# Reshaping a Two-Helix Interface on a Streptomyces Carrier Domain

The surface covered by the binder is a helical face of a carrier domain-containing protein from Streptomyces: a greasy patch with polar and charged residues around it. Carrier domains typically hold intermediates for partner enzymes during biosynthesis. Every structure and every binding outcome described here came from a computational prediction, not from a laboratory measurement.

Target sequence: MFNGAANEAFSDVDGISRVIGAEMGDILSRVPLTPDEDFAASGGDSLRAVDLINRLVDRWHPVEGDAAERLRAALVTAVFDQATPGHLAAVVVAESRPPAT

Starting binder sequence: SEERERRIARLQFYIKELYKLVKVFSKKVGDEETYEEARRVYFKYKDSEDEEELKEVLIKLFNFASKALKKYERKIRRRFKRFRR

Computed backbone of the complex, before any changes:
């Protein structure tokens, strides 16, 4: 599935958090995680984390390039720190913004 | 500090976990190059106490694991496609 209004999706932290929570739930065979529920504490091991990050990068940057690499690196660092939908959503939003002048 | 040491230990732990994943899936798909590169990176840096270096290693091993897992999933998908007929 592609986001037809990709910039709108990147600016909607709550919407992005709901998408990530749903992806986490799908991987864990449960209902979507809330923004404060931790993926690792909910049964997400390292293999499932790799699966998760692959899904998220493919969703928002399906074509390889610098933007996809930056998002992947930021998500990898974040998921092994605090793997909540809210935290990862903030990372997605931050990586969608142009660098400051 | 105690907090920095905890972050370093956590990074070392996940680096080891990711190396195990690369090892498993690269062998399943016969990707010896990815396995050998991951092994070299892991054993060179596994005892590092440089937090920024460990983050770079974590990302590198994650990328090897991601690549190996995608190859494995394609291999399984192709196998089931052939047997559906």
């Amino acid at each position: 599935m592609f986001n037809g209004a990709a910039n709108e999706a990147f600016s909607d932290v709550d919407g992005i958090s709901r998408v990530i929570g749903a992806e986490m739930g799908d991987i864990l065979s449960r209902v979507p995680l809330t923004p404060d529920e931790d993926f690792a504490a909910s049964g997400g091991d390292s293999l499932r984390a790799v699966d998760l990050i692959n899904r998220l990068v493919d969703r928002w940057h399906p074509v390889e390039g610098d933007a996809a690499e930056r998002l992947r690196a930021a998500l990898v660092t974040a998921v092994f720190d605090q793997a909540t939908p809210g935290h990862l959503a903030a990372v997605v939003v931050a990586e969608s913004r142009p660098p400051a002048t | 500090s105690e907090e920095r040491e905890r972050r370093i230990a956590r990074l070392q732990f996940y680096i080891k976990e990711l190396y195990k994943l690369v090892k498993v899936f690269s062998k399943k798909v016969g990707d010896e190059e990815t396995y050998e590169e991951a092994r070299r990176v892991y054993f060179k840096y596994k005892d590092s106490e440089d937090e920024e270096e460990l983050k770079e290693v974590l990302i590198k091993l994650f990328n090897f694991a991601s690549k190996a897992l995608k190859k494995y999933e394609r291999k399984i998908r192709r196998r089931f496609k052939r047997f559906r007929r």

On the target, L47, V50, I53, V76 and F80 supplied most of the nonpolar surface, with A49 and A73 among them. S46, N54 and R72 added polarity, and D51, D58 and D81 added negative charge. The binder, an 85-residue minibinder, met this face with two helices. From helix 1, Y14 and L18 lay against F80, while L21 and F25 reached L47. From helix 3, L58, I59, F62 and L69 covered the nonpolar patch, S66 hydrogen-bonded to N54 and R72, and K70 formed a salt bridge with D58. This design was the first baseline.

## 1. R10K, F25Y and N63L

The first variant combined R10K and F25Y on helix 1 with N63L on helix 3. It was predicted to bind far more tightly than the baseline, and all three substitutions were carried forward. R10 had only grazed the target's F80 and D81; K10 lay against F80 and hydrogen-bonded to its backbone. Y25 kept the contact with L47, and L63 remained at the margin near R72. The new contacts at K10 may have helped, but the three substitutions were not separated.

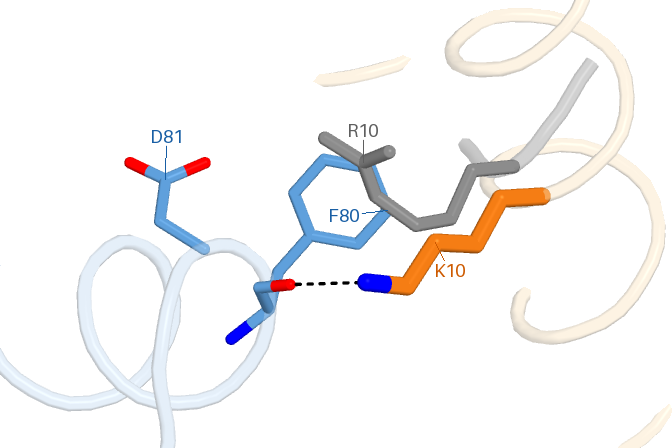
R10K beside target residues F80 and D81, with the old side chain in gray, the new one in orange and the target's residues in blue. Each close-up shows one of several predicted models, with close polar atoms joined by dashes; the text goes by what most predictions agree on, which may be fewer bonds.

## 2. L18F, F62Y and S66A

This variant placed L18F on helix 1 and F62Y and S66A on helix 3. The modelled interface deteriorated greatly, so the baseline stayed as it was. F18 gained contact with S46 and V50, and Y62 added a hydrogen bond to N54 while losing A49. A66, however, could no longer make the hydrogen bonds that S66 had made to N54 and R72. Losing that polar group probably hurt, though the other two changes may have contributed.

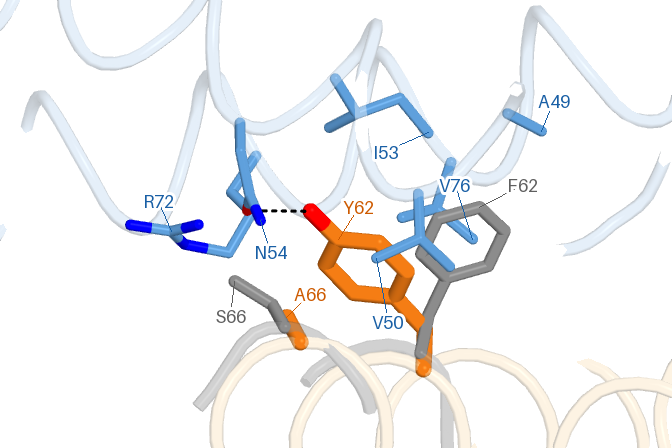
F62Y and S66A beside target residues A49, V50, I53, N54, R72 and V76.

## 3. L21F, Y25F and S66A

Here L21F and Y25F altered helix 1, while S66A altered helix 3. Together they were predicted to be severely damaging, and the baseline was kept. F21 held L47 but lost S46, F25 only brushed L47, and A66 again gave up the hydrogen bonds to N54 and R72. The contacts thinned at all three positions, so the loss cannot be pinned on one of them.

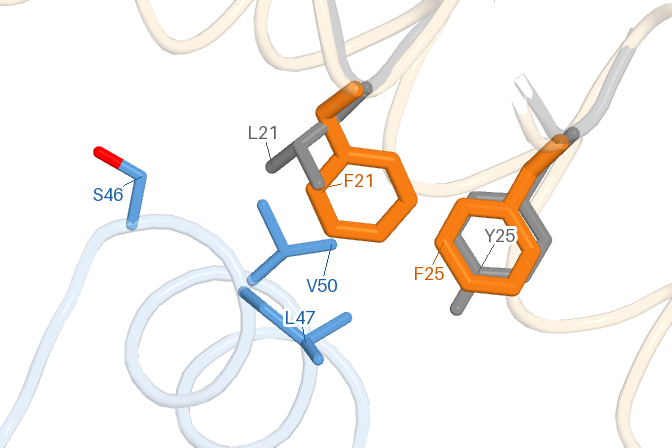
L21F and Y25F beside target residues S46, L47 and V50.

## 4. F62E

F62E was tested alone, in the middle of helix 3. It was predicted to be tolerated, with binding about the same, and the baseline did not change. F62 had covered A49, V50, I53 and V76. E62 kept I53 and V76, lost the other two, and formed a salt bridge with the target's R72. That pairing of opposite charges may have offset the lost nonpolar contact.

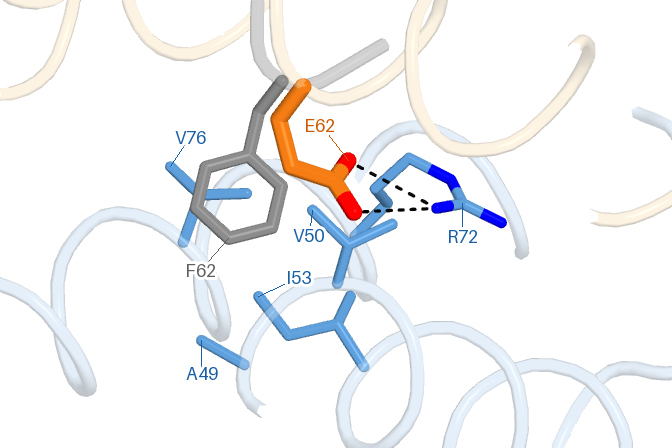
F62E beside target residues A49, V50, I53, R72 and V76.

## 5. K10R, F62L and A65Q

This variant returned position 10 to arginine with K10R and added F62L and A65Q on helix 3. It was computed to be strongly unfavorable, leaving the baseline in place. In the baseline, K10 held F80, F62 covered the nonpolar patch and A65 touched V50. The model did not settle on a reliable placement for the new complex, so its contacts cannot be read. Glutamine is larger and more polar than alanine, which may have suited V50 poorly, but no single change can be blamed.

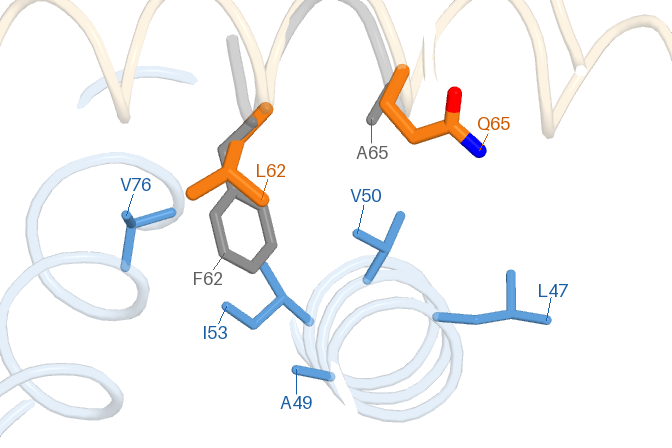
F62L and A65Q, laid onto the earlier design's pose, beside target residues L47, A49, V50, I53 and V76.

## 6. L21V, F62M and S66E

L21V on helix 1 was joined by F62M and S66E on helix 3. The variant was predicted to bind far more weakly, and the baseline held. L21 had rested on S46 and L47, F62 on the nonpolar patch, and S66 had bonded to N54 and R72. No trustworthy arrangement of the new complex emerged, so there are no new contacts to explain the result, and the three effects remain tangled.

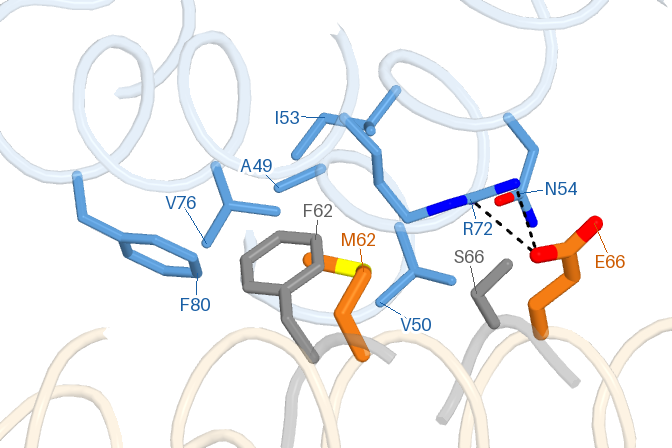
F62M and S66E beside target residues A49, V50, I53, N54, R72, V76 and F80.

## 7. K10W, I59W and L63R

The substitutions were K10W on helix 1 and I59W and L63R on helix 3. The modelled interface deteriorated greatly, so none was kept. K10W removed the lysine that had bonded to F80's backbone, I59W put a much bulkier side chain where isoleucine had met A73 and V76, and L63R brought positive charge near the target's R72. Bulk and like charge are both plausible causes, but the prediction was too uncertain to show which mattered.

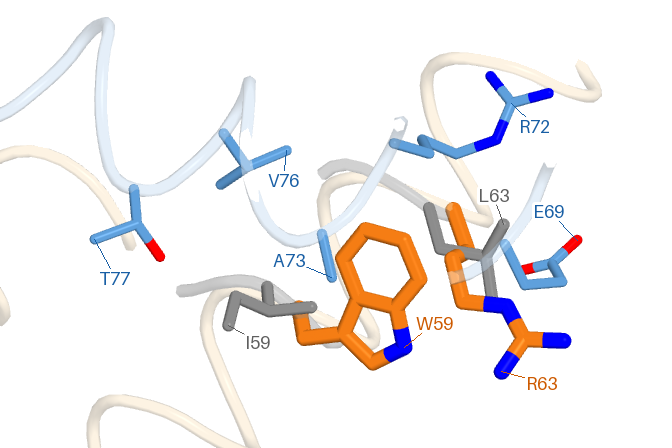
I59W and L63R beside target residues E69, R72, A73, V76 and T77.

## 8. K10H, L11G and L21K

All three changes, K10H, L11G and L21K, fell on helix 1. The combination was computed to be highly unfavorable, and the baseline remained. L11 had touched F80, a contact that glycine, with no side chain beyond hydrogen, could not replace. L21K put a charge where leucine had met S46 and L47. Lost nonpolar surface is a likely factor, but the binding pose could not be resolved with confidence.

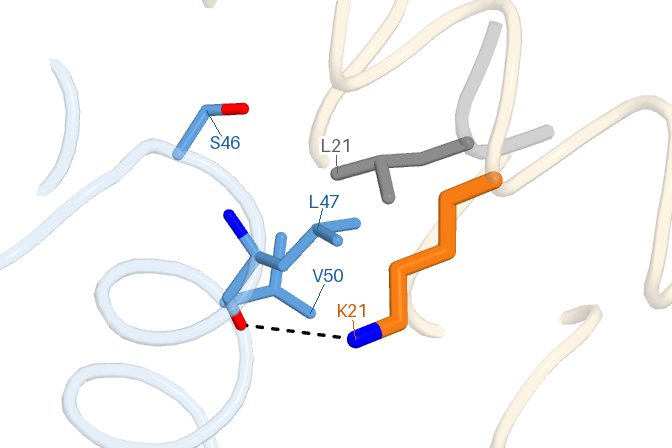
L21K beside target residues S46, L47 and V50.

## 9. K70V

K70V was a single substitution near the end of the helix 3 contact surface. It was predicted to bind more weakly, so K70 was retained. K70 had lain against N54 and formed a salt bridge with D58, despite sitting close to the like-charged R72. V70 kept only a glancing contact with N54. Because valine is uncharged, the lost salt bridge probably explains the decline.

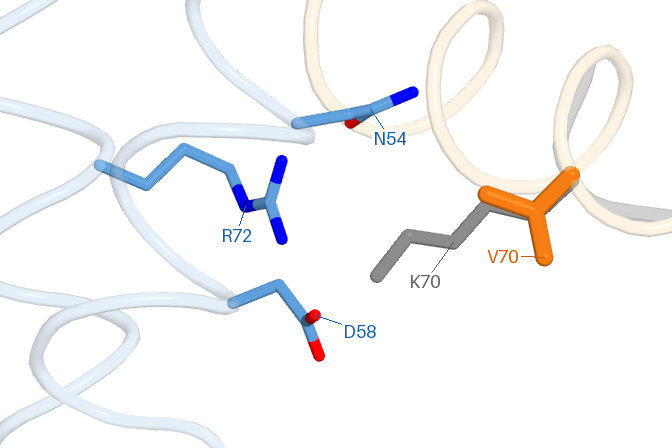
K70V beside target residues N54, D58 and R72.

## 10. E17K, F62S and L63M

This variant joined E17K on helix 1 to F62S and L63M on helix 3. It was predicted to be damaging, and the baseline was unchanged. K17 stayed marginal near S46, as E17 had been, and M63 stayed marginal near E69 and R72. S62 kept V76 but lost A49, V50 and I53. Serine's small, polar side chain probably left the patch poorly covered, though the substitutions were not tested apart.

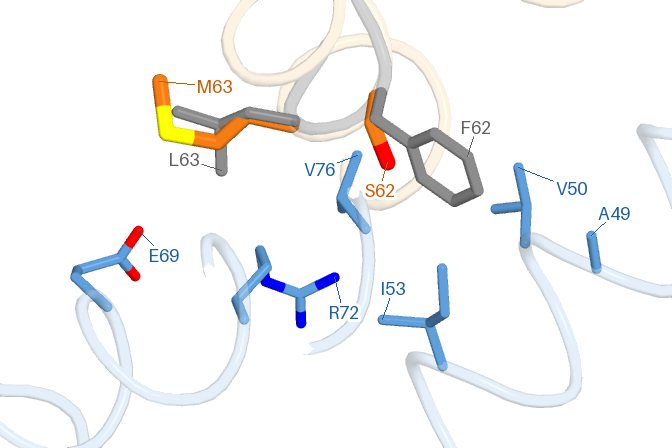
F62S and L63M beside target residues A49, V50, I53, E69, R72 and V76.

## 11. L11A

L11A was tested alone on helix 1. The modelled interface deteriorated, so L11 stayed. Both L11 and A11 touched F80, and the list of contacts did not otherwise change. Alanine is smaller, so it probably covered less of the aromatic ring.

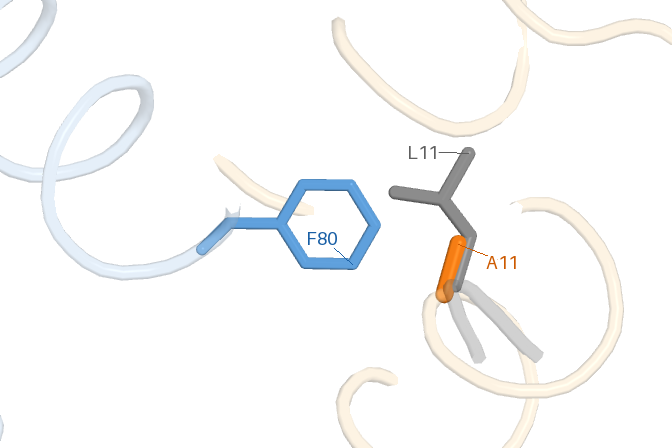
L11A beside target residue F80.

## 12. K10Q, Y14H and K70R

K10Q and Y14H changed helix 1, and K70R changed helix 3. Binding was predicted to be far weaker, and the baseline stood. Q10 lost its hold on F80, whereas H14 kept contact with it. R70 still touched N54, but its salt bridge moved from D58 to the target's E64. F62 gained F80 as L11 lost it. The loss at position 10 may have mattered most, but the combination does not prove it.

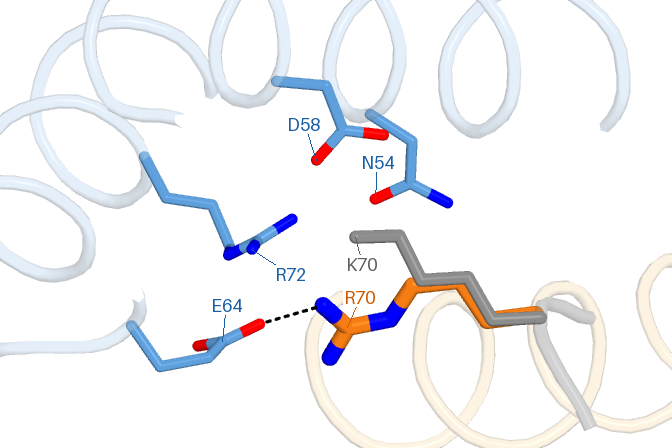
K70R beside target residues N54, D58, E64 and R72.

## 13. L11V, Y14M and L21Y

Three more helix 1 substitutions, L11V, Y14M and L21Y, were tried together. The set was predicted to be tolerated, with no clear change, so the baseline was not replaced. V11 still met F80, and Y21 still met S46 and L47. M14 made only slight contact with F80, but E17 gained a hydrogen bond to S46 and L18 moved against the same residue. These gains may have balanced the weaker contact at position 14.

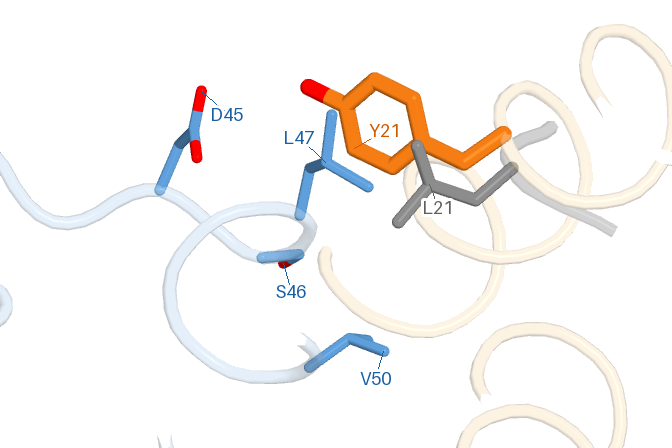
L21Y beside target residues D45, S46, L47 and V50.

## 14. K10A, Y14D and L21R

K10A, Y14D and L21R again altered helix 1. They were computed to be strongly unfavorable together, and the baseline persisted. K10 and Y14 had both met F80, and L21 had met L47. The changes removed one long side chain and placed charges at two positions facing nonpolar residues, a probable mismatch. No dependable pose was available to test that reading.

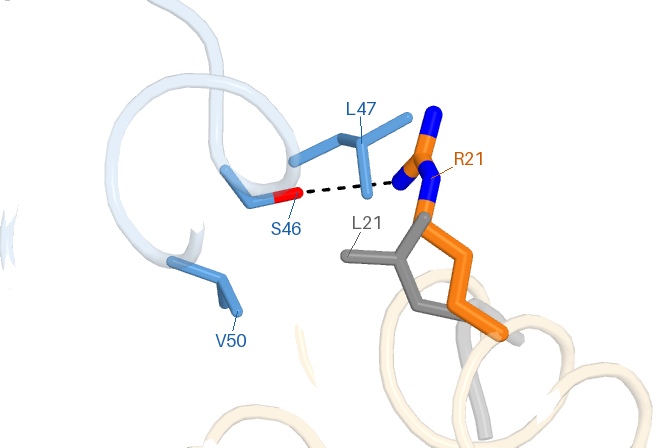
L21R beside target residues S46, L47 and V50.

## 15. L69A

L69A was a lone substitution on helix 3. It was predicted to be severely damaging, so L69 was kept. L69 had touched L47, V50 and D51; A69 made no lasting contact with the target. Nearby, A65 lost V50, S66 lost its hydrogen bond to R72, and K70 lost its salt bridge with D58. Leucine's larger nonpolar side chain was probably needed to hold this part of the interface together.

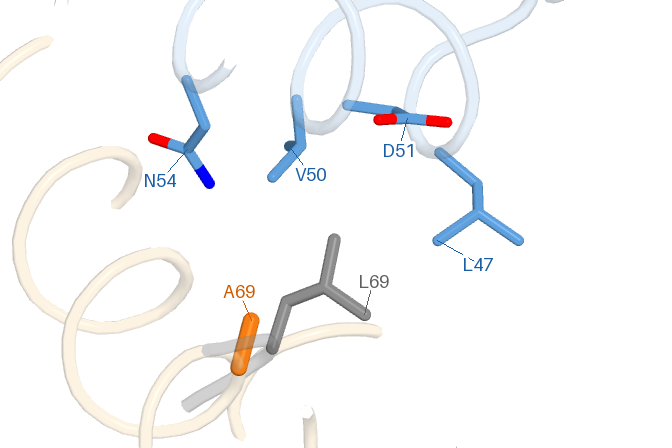
L69A beside target residues L47, V50, D51 and N54.

## 16. L21I, F62M and L63N

L21I on helix 1 accompanied F62M and L63N on helix 3. Binding was predicted to be about the same, and the baseline was left alone. I21 kept S46 and L47. M62 kept V50, I53 and V76, exchanging A49 for R72, while N63 remained marginal. I59 lost V76 and S66 lost R72. The surviving nonpolar contacts probably account for the tolerance.

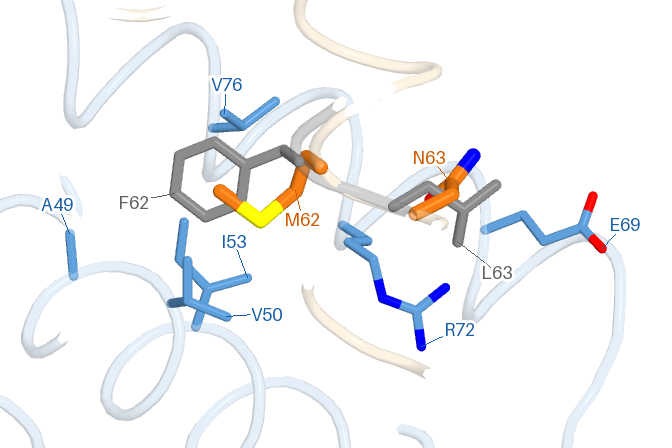
F62M and L63N beside target residues A49, V50, I53, E69, R72 and V76.

## 17. E17L, L21V and L58V

The substitutions were E17L and L21V on helix 1 and L58V on helix 3. This variant was predicted to bind far more weakly, and the baseline was retained. E17 had been marginal near S46, while L21 had met S46 and L47 and L58 had met V76 and F80. Valine is shorter than leucine, so reduced reach at two positions may have contributed. The complex was not placed reliably enough to confirm it.

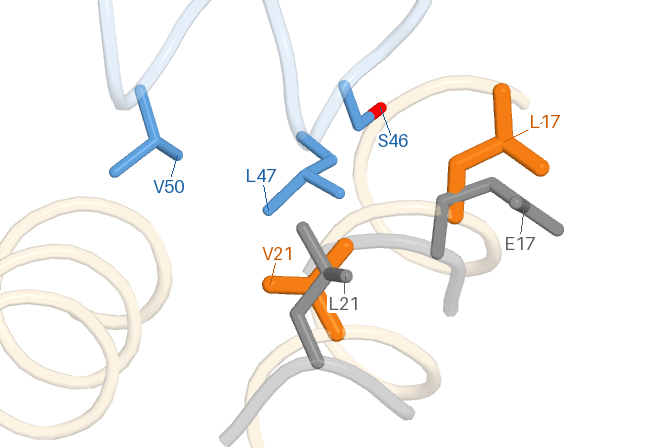
L21V and E17L beside target residues S46, L47 and V50.

## 18. K55M

K55M was made alone, on helix 3. It was predicted to be advantageous, and M55 joined the baseline. K55 had made no lasting contact with the target, whereas M55 lay against T77 and F80. Elsewhere, R7 gained a salt bridge with the target's D81, and L63 settled against R72. Methionine's nonpolar side chain probably suited F80 better than lysine's charged one.

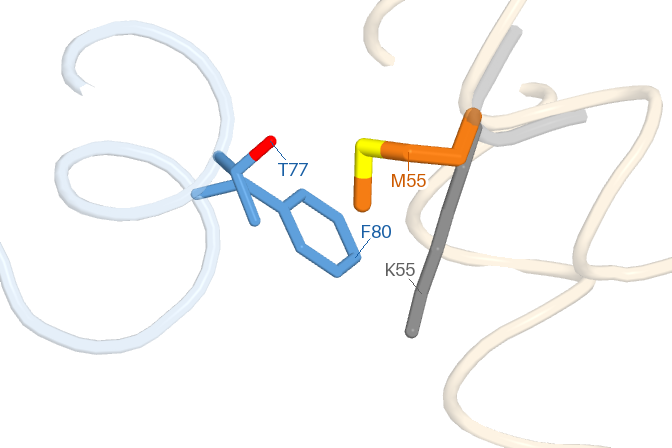
K55M beside target residues T77 and F80.

## The final design

The last baseline was the best design overall, and it was predicted to bind far more tightly than the starting binder. It carried R10K, F25Y, K55M and N63L.

Final binder sequence: SEERERRIAKLQFYIKELYKLVKVYSKKVGDEETYEEARRVYFKYKDSEDEEELMEVLIKLFLFASKALKKYERKIRRRFKRFRR

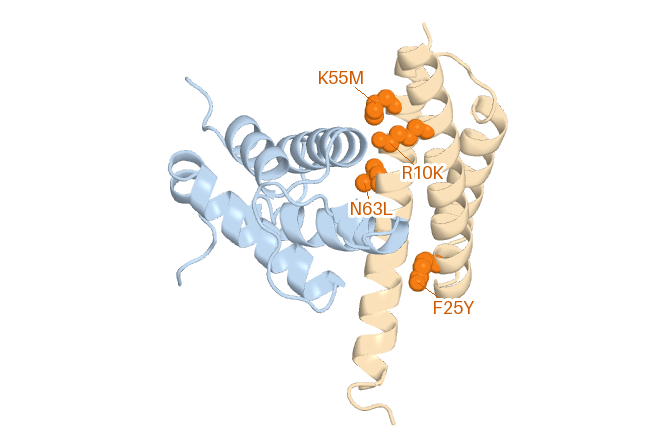
The whole final complex, with the target in pale blue, the binder in pale orange and the side chains that differ from the start as orange spheres.

## What this target wants from a binder

The predictions favor a nonpolar core with a few well-placed polar contacts. The firmest lessons come from single substitutions. Position 69 needs leucine's bulk against L47 and V50, and position 11 favors more than alanine against F80. Position 70 favors a positive charge that can pair with D58, and position 55 favors methionine beside T77 and F80.

Other lessons are less certain because the changes came in groups. Lysine at position 10 is the best-supported choice for F80: every variant that replaced it was predicted to be far worse, always alongside other changes. Serine at position 66 is likewise worth keeping for N54 and R72. At position 21, isoleucine and tyrosine were tolerated in company, while the groups containing valine, phenylalanine, lysine or arginine fared badly.

Position 62 is more flexible than its central place suggests. Glutamate was tolerated alone, apparently by pairing with R72, and methionine was tolerated in one group but not in another. Serine there appeared in a weaker variant.

The predictions therefore advise against trimming L69 or L11, removing the charge at K70, or giving up the polar contacts of K10 and S66 without a replacement. E73, which sits near the like-charged D51, was never varied and remains an open question.